# Designing a nanobody against a bacterial iron-sulfur cluster carrier protein

The target, a bacterial iron-sulfur cluster carrier protein: MASDNEANLLPTPDQIESALEGVLDPELGVNIVALGLIYGIEVSPEGIVQLRMTMTTPACPLRTYLARQIAMQLSRIGGITGLRIEWVWDPPWTPEKMRPTARQQLGFPA

The starting nanobody, numbered sequentially like the target: QVQLVESGGGLVQPRGSLRLSCAASGFTISDAIMSWYRQAPGKEREMVSTINSAGDPINYSDSVKGRFTISRDNAKNTVYLHMNSLKPEDTAVYYCNALYRRKVPWGQGTQVTVSS

Backbone model:
């Protein structure tokens, strides 16, 4: 039995998620993980991160900006050779997908 | 300047119907995600329904699904909650909010009381 870190030099989905906390939605000012925008994270054997994510509104023009910010954050993680983002709209995002920290940042009652 | 004002609450009999209105000023709701929440005495504020900027209802709480309908009228800058088949457990102050840019304005609420 080998440890996952030693037998595999690839980042884990949890490490990817933690790095994504550094990416803010520029309209709301809240990180995209806390907003609940991340629907899935996979890392291929070749080191390609496959990210399934959404936006709060399907027609949002900020997809290119967010993709760039995500790439910058993930470039700091060793073992990543590429990034693929699948934009998904089903299920639609709802405010209930937000984590408590995002709700507090946006002024929801405690 | 940005403001939401709820209206249409009141006292209603069980199985009755009510329409709540949420009128916005200082911004246009056409760009906002609009929601209704409610807070019963001694309970936390809970989501009731949400409608996106394209006009699609995207969520209803399980307790109201099939009985309540959210809609929007962008020309009147107003969001509605159509409540049918009302029950005593629907008694609460109903609030609307908007998720609009970095602002999340809330109204002051309208009381709905369903007699037991």
């Amino acid at each position: 039995m080998a440890s996952d870190n030693e037998a595999n030099l690839l980042p884990t989905p949890d490490q990817i998620e933690s790095a994504l906390e550094g990416v803010l939605d520029p309209e709301l000012g809240v990180n995209i993980v806390a907003l609940g925008l991340i629907y899935g994270i996979e890392v291929s054997p070749e080191g390609i991160v496959q990210l399934r994510m959404t936006m709060t509104t399907p027609a949002c023009p900020l997809r290119t900006y967010l993709a760039r910010q995500i790439a910058m954050q993930l470039s700091r993680i060793g073992g990543i050779t590429g990034l693929r983002i699948e934009w998904v709209w089903d299920p639609p995002w709802t405010p209930e997908k937000m984590r408590p920290t995002a709700r507090q940042q946006l002024g929801f009652p405690a | 300047q940005v403001q939401l004002v709820e209206s249409g609450g009141g006292l209603v009999q069980p199985r009755g119907s009510l329409r709540l209105s949420c009128a916005a000023s200082g911004f246009t709701i056409s760009d906002a995600i609009m929601s209704w929440y409610r807070q019963a005495p001694g309970k936390e504020r809970e989501m009731v329904s949400t409608i996106n900027s394209a006009g699609d209802p995207i969520n209803y709480s399980d307790s109201v699904k099939g009985r309540f309908t959210i809609s929007r009228d962008n020309a009147k800058n107003t969001v509605y909650l159509h409540m049918n088949s009302l029950k005593p457990e629907d008694t609460a102050v109903y609030y609307c909010n908007a998720l609009y840019r970095r602002k999340v304005p809330w109204g002051q609420g309208t009381q709905v009381t369903v007699s037991s």

All structures and binding effects were predicted by computer rather than measured.

## The CDR loops and the target's Glu27 and Pro95

The first mutant had phenylalanine in place of the binder's Ile33 and tyrosine in place of Arg102. It was predicted to engage the target far less strongly than the starting design did. Ile33, in CDR1, had rested against target Thr56 and Trp93. Arg102, in CDR3, had touched target Leu28 and shared a backbone hydrogen bond with Glu27. The mutant could not be placed reliably, and either new ring may have been responsible.

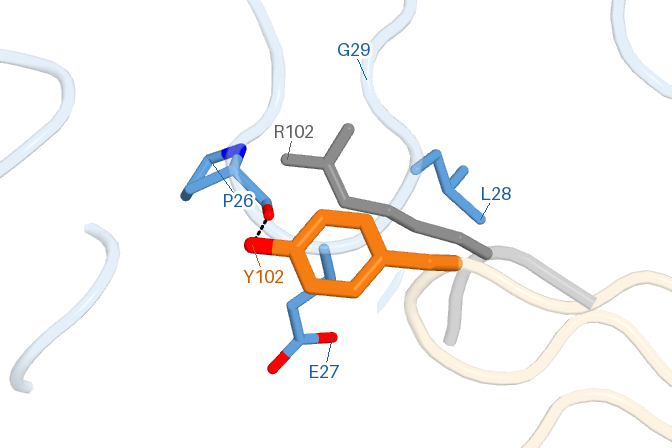
Tyrosine in place of Arg102 near target Glu27 and Leu28, with the old side chain gray, the new one orange and target residues blue. In every panel, a dashed line is a polar contact in that particular model; only those that persist from model to model count as bonds in the text.

With serine in place of Thr50 and phenylalanine in place of Asn59, both in CDR2, the binder was expected to bind about as tightly as before. Serine, a methyl group smaller, only grazed target Pro95, which the binder's Met47 now reached. Phe59 kept the contact with target Thr94 but could not hydrogen-bond to Glu96 as asparagine had. Losses and gains may have balanced, and neither change was kept.

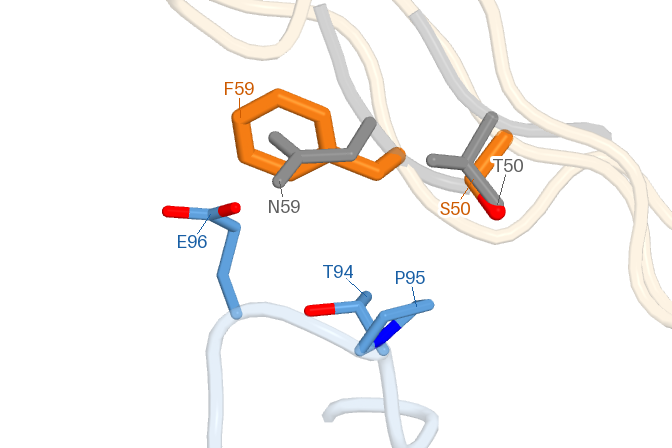
Serine in place of Thr50 and phenylalanine in place of Asn59, beside target Thr94, Pro95 and Glu96.

The binder was next altered by asparagine in place of Asp31, in CDR1. Its predicted grip tightened, making this the running best. Neither residue touched the target steadily. Elsewhere, the binder's Asn52, Ile58 and Asn97 gained contacts with target Thr57, Trp93 and Phe108, respectively, while Met47 left target Glu96 and Ile58 left Pro92 and Thr94. Removing a negative charge may have helped indirectly.

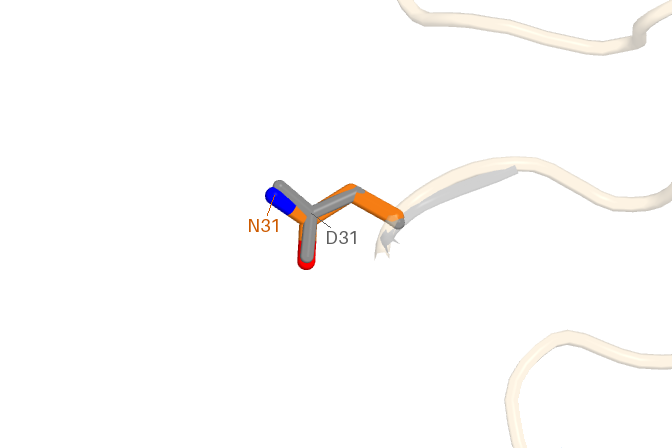
Asparagine in place of Asp31, with the old binder laid onto the new pose and no target residue close enough to draw.

With methionine in place of Asn52 and lysine in place of Arg101, the target was expected to be bound far worse than by the running best. Asn52 had lain against target Thr57, and Arg101 against target Leu28. No trustworthy complex emerged to show which change mattered, so both were dropped.

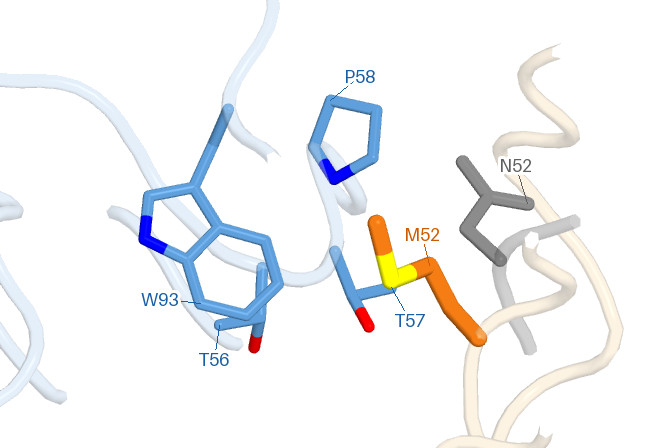
Methionine in place of Asn52, near target Thr56, Thr57, Pro58 and Trp93.

## The surface facing the target's Trp93 and Phe108

The mutant with leucine in place of Ser35 and arginine in place of Tyr100 was predicted to engage the target more strongly, and became the running best. Ser35 had made no steady contact, whereas Leu35 reached target Pro95 and Phe108. Position 100 only brushed target Leu28 and Leu106 with either residue, and several contacts shifted elsewhere. Leucine plausibly filled a space between nonpolar rings, although the two changes were not separated.

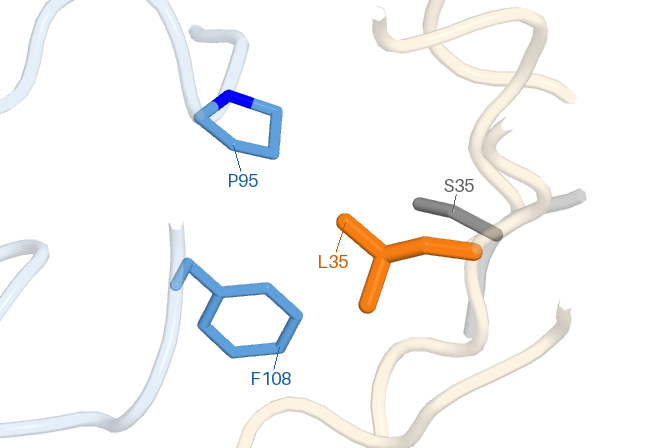
Leucine in place of Ser35, beside target Pro95 and Phe108.

With tyrosine in place of Asn97, in CDR3, the binder was expected to bind about as tightly as the running best. Asparagine had touched target Phe108; tyrosine instead lay against Gly107 and hydrogen-bonded to the target backbone at Leu106 and Gly107. However, the binder's Leu99 traded target Leu28 and Trp93 for Pro95, which may have offset the new bonds. The change was not kept.

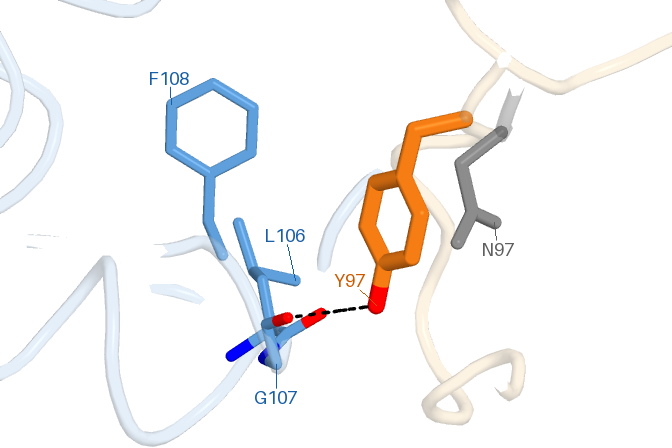
Tyrosine in place of Asn97, near target Leu106, Gly107 and Phe108.

The binder was then altered by methionine in place of Ile33 together with tyrosine in place of Asn97. Its modelled grip tightened, and both changes entered the running best. Position 33 moved its contact from target Thr56 to Trp93, while the binder's Leu99 picked up Thr56. Tyr97 touched target Gly107 and Phe108 and hydrogen-bonded to the Leu106 backbone. Since tyrosine alone had been neutral, the gain pointed to methionine, at least in this pairing. Its flexible, unbranched chain may fit well against the tryptophan ring.

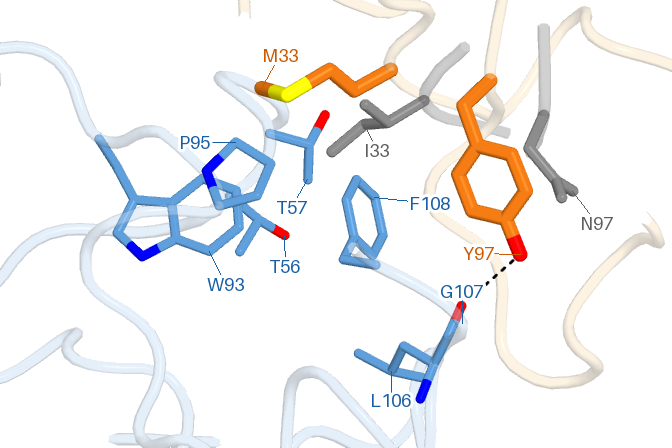
Methionine in place of Ile33 and tyrosine in place of Asn97, with target residues including Thr56, Trp93, Leu106 and Phe108.

With tryptophan in place of Ala98 and leucine in place of Lys103, the target was predicted to be bound far worse than by the running best. Ala98 had only skimmed target Phe108, while Lys103 had lain along target Leu106 and Gly107. The mutant found no dependable binding position and was discarded. Tryptophan may have crowded CDR3, or leucine may have lacked lysine's reach.

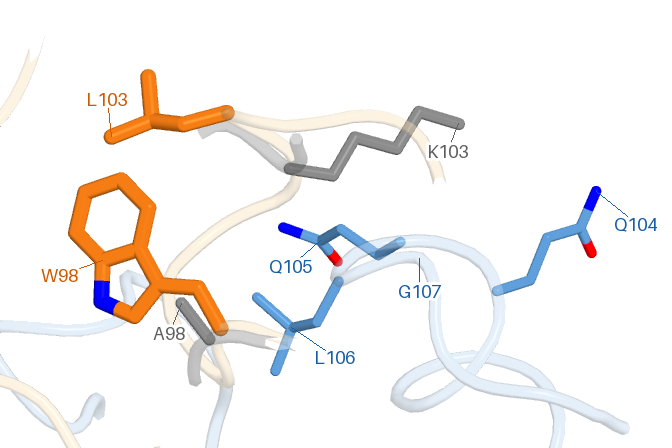
Tryptophan in place of Ala98 and leucine in place of Lys103, near target Gln104 through Gly107.

## The target's Thr56 loop and the surface beside it

The mutant with only methionine in place of Asn52 was predicted to engage the target about as strongly as the running best did, and was not kept. Asparagine had by now only a faint contact with target Pro58, whereas methionine settled against Thr56 and Pro58. Added contact thus need not bring a gain. Methionine was tolerated here, so it seemed an incomplete explanation for the earlier loss alongside Lys101.

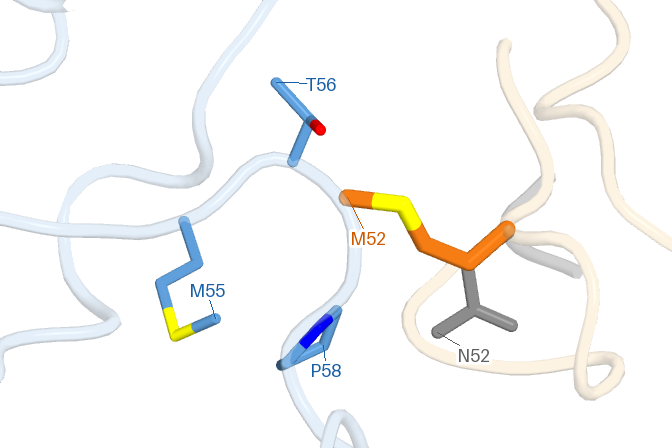
Methionine in place of Asn52, beside target Met55, Thr56 and Pro58.

With tryptophan in place of Met33 and glutamate in place of Leu35, the binder was expected to bind far less tightly. Met33 had rested on target Trp93, and Leu35 on target Pro95 and Phe108. No reliable arrangement was found, and the pair was dropped. Burying a charge among nonpolar rings is costly, but tryptophan's bulk could also have been the cause.

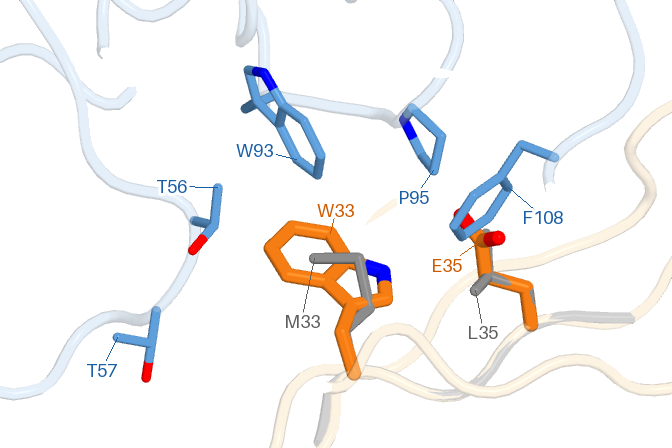
Tryptophan in place of Met33 and glutamate in place of Leu35, near target Trp93, Pro95 and Phe108.

The binder was altered by isoleucine in place of both Met33 and Leu99. Its predicted grip loosened greatly, so neither change stayed. Ile33 touched target Thr56 as well as Trp93. Ile99 kept target Leu28 and Phe108 but exchanged Thr56 and Trp93 for Pro95 and Leu106. Contacts remained plentiful and did not readily explain the loss. Isoleucine branches close to the backbone, so shape may have mattered at either position.

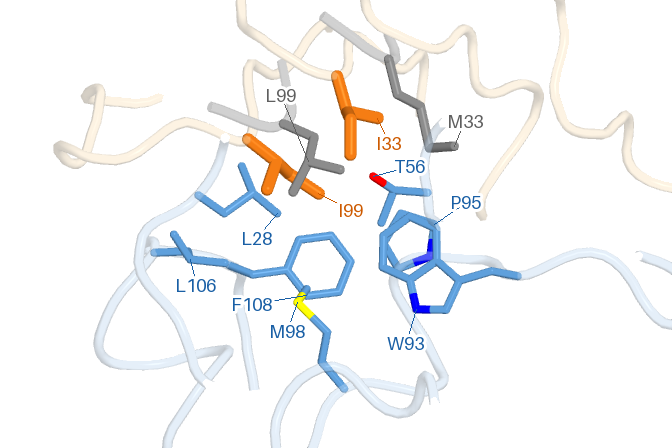
Isoleucine in place of Met33 and Leu99, among target residues including Leu28, Thr56, Trp93 and Phe108.

## CDR3 and CDR1 around the target's nonpolar residues

With glutamine in place of Arg100, the target was expected to be bound worse than by the running best, and arginine stayed. Both residues merely brushed target Leu28 and Leu106, and the binder's Lys103 even gained a hydrogen bond to the backbone of target Gln104. The contacts did not explain the decline. Arginine's positive charge may have helped from a distance.

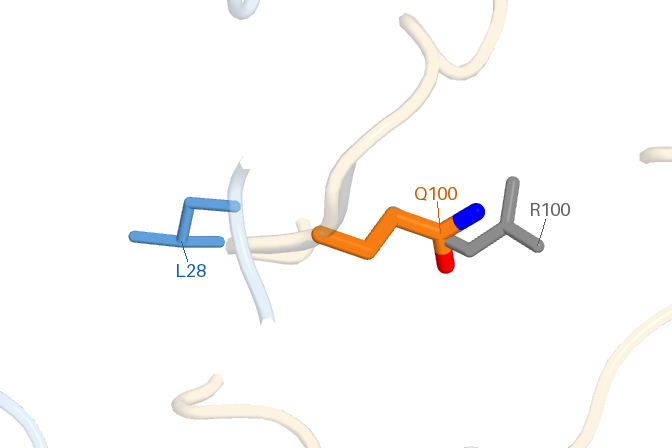
Glutamine in place of Arg100, near target Leu28.

The mutant with isoleucine in place of Ala32 and phenylalanine in place of Leu35 was predicted to engage the target more strongly, and became the running best. Position 32 made no steady contact with either residue. Phe35 kept target Pro95 and Phe108 and also reached Trp93. An aromatic ring among three target rings offered a plausible explanation, though Ile32 could have helped by shaping CDR1.

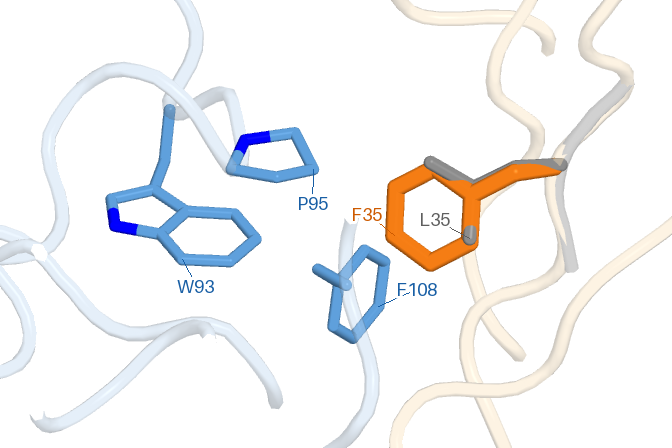
Phenylalanine in place of Leu35, with target Trp93, Pro95 and Phe108.

With asparagine back in place of Tyr97, the binder was expected to bind about as tightly as the running best, which kept its tyrosine. Asparagine still touched target Phe108 and hydrogen-bonded to the backbone of Gly107 rather than Leu106. The binder's Arg45 lost target Pro109, and its Trp106 lost a bond to target Gly107. Either polar side chain evidently suited this stretch of backbone.

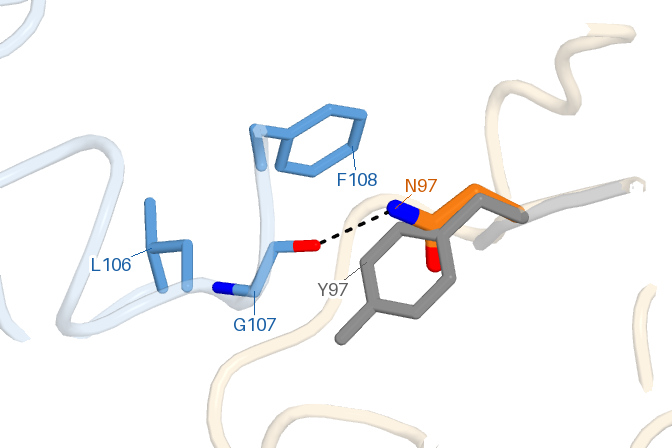
Asparagine in place of Tyr97, beside target Leu106, Gly107 and Phe108.

## The rim and centre of the interface

The binder was altered by leucine in place of Asn59 and isoleucine in place of Ala98. Its computed grip loosened, and both were dropped. Asn59 had grazed target Pro92, Trp93 and Thr94, whereas leucine settled on Pro92 alone. Ile98 lost alanine's faint contact with target Phe108. The binder's Met33 and Phe35 also lost target Thr56 and Phe108, respectively. Despite gains at target Pro95 and Glu96, the central packing may have been disturbed.

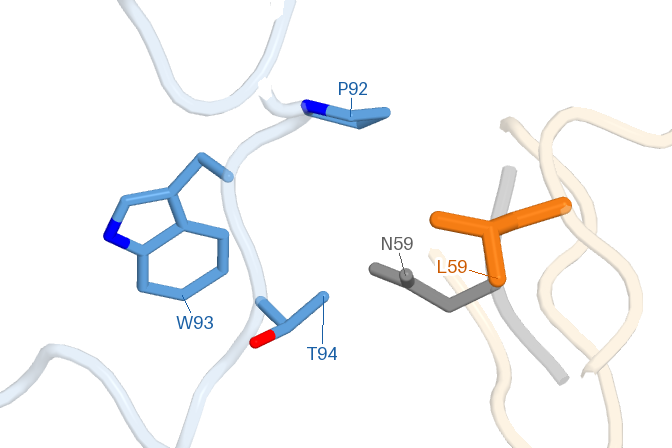
Leucine in place of Asn59, near target Pro92, Trp93 and Thr94.

With alanine in place of Ile58 and lysine in place of Arg101, the target was predicted to be bound about as well as by the running best, which stayed unchanged. Position 58 had only slight contact with target Pro92 and Trp93, and alanine still grazed Pro92. Lysine retained target Leu28 but lost arginine's hydrogen bond to the Pro26 backbone, so that bond appeared dispensable. The earlier loss with Met52 and Lys101 may have depended on their pairing or on that earlier background.

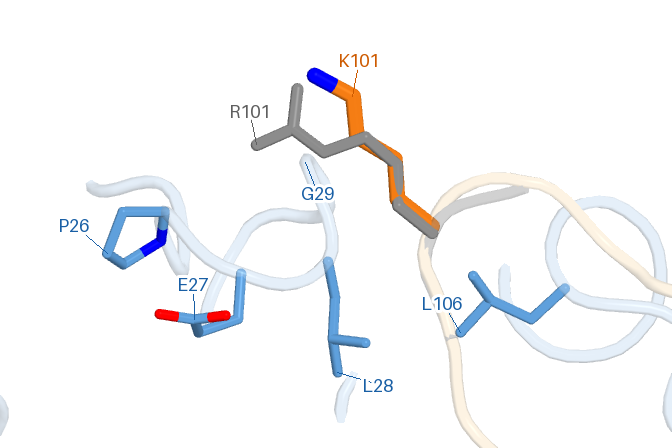
Lysine in place of Arg101, near target Pro26, Glu27 and Leu28.

The mutant with tryptophan in place of Met33 and serine in place of Phe35 was predicted to engage the target far less strongly than the running best did. Met33 had covered target Thr56 and Trp93, and Phe35 had met Trp93, Pro95 and Phe108. The mutant could not be positioned with any certainty and was discarded. Serine gave up a large nonpolar surface, but early designs had tolerated it, which cast suspicion on Trp33 as well.

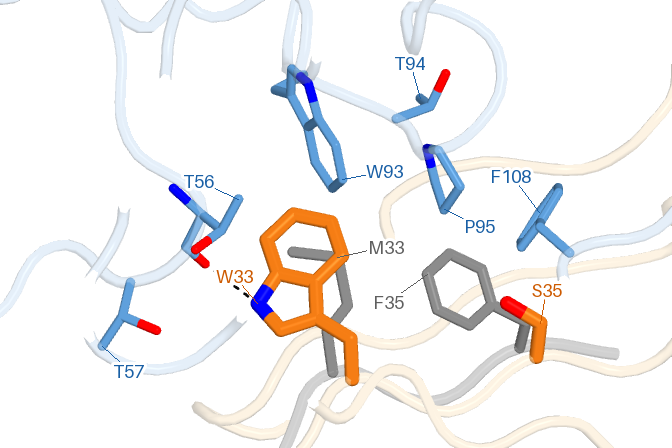
Tryptophan in place of Met33 and serine in place of Phe35, near target Thr56, Trp93, Pro95 and Phe108.

## What the target wants from a binder

The best design overall carried Asn31, Ile32, Met33, Phe35, Tyr97 and Arg100. It was predicted to bind far better than the start, with a confidently modelled interface.

Its sequence: QVQLVESGGGLVQPRGSLRLSCAASGFTISNIMMFWYRQAPGKEREMVSTINSAGDPINYSDSVKGRFTISRDNAKNTVYLHMNSLKPEDTAVYYCYALRRRKVPWGQGTQVTVSS

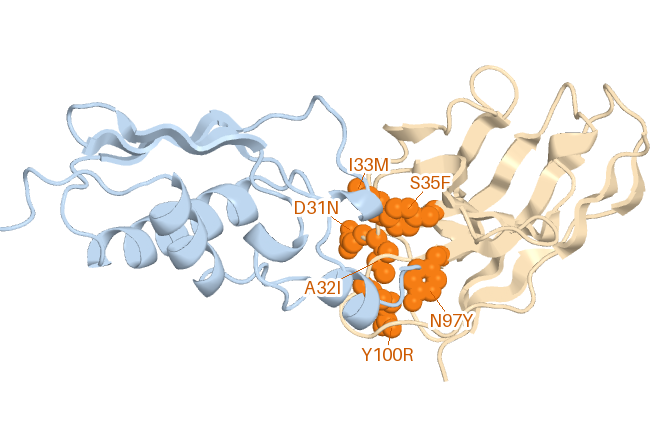
The whole final complex, with the target pale blue, the binder pale orange and side chains that differ from the start as orange spheres.

The predictions favored a nonpolar centre covering target Trp93, Pro95 and Phe108. On the binder, this meant flexible methionine at 33, a large hydrophobic residue such as phenylalanine at 35, and leucine at 99, which also reached target Leu28 and Thr56.

Around that centre, position 97 accepted tyrosine or asparagine, each able to hydrogen-bond to the target backbone. The binder's long Arg101 and Lys103 lay against target Leu28 and Leu106, respectively, while its framework Tyr37, Arg45 and Trp106 enclosed target Pro109. Despite little direct contact, asparagine was favored over aspartate at binder position 31, and arginine over glutamine at 100. CDR2 changes brought no predicted gain.

The predictions argued against aromatic rings at binder position 33, glutamate or a return to serine at 35, isoleucine at 99, and bulky replacements for Ala98. Each appeared only alongside another change, so these remained cautions rather than isolated effects.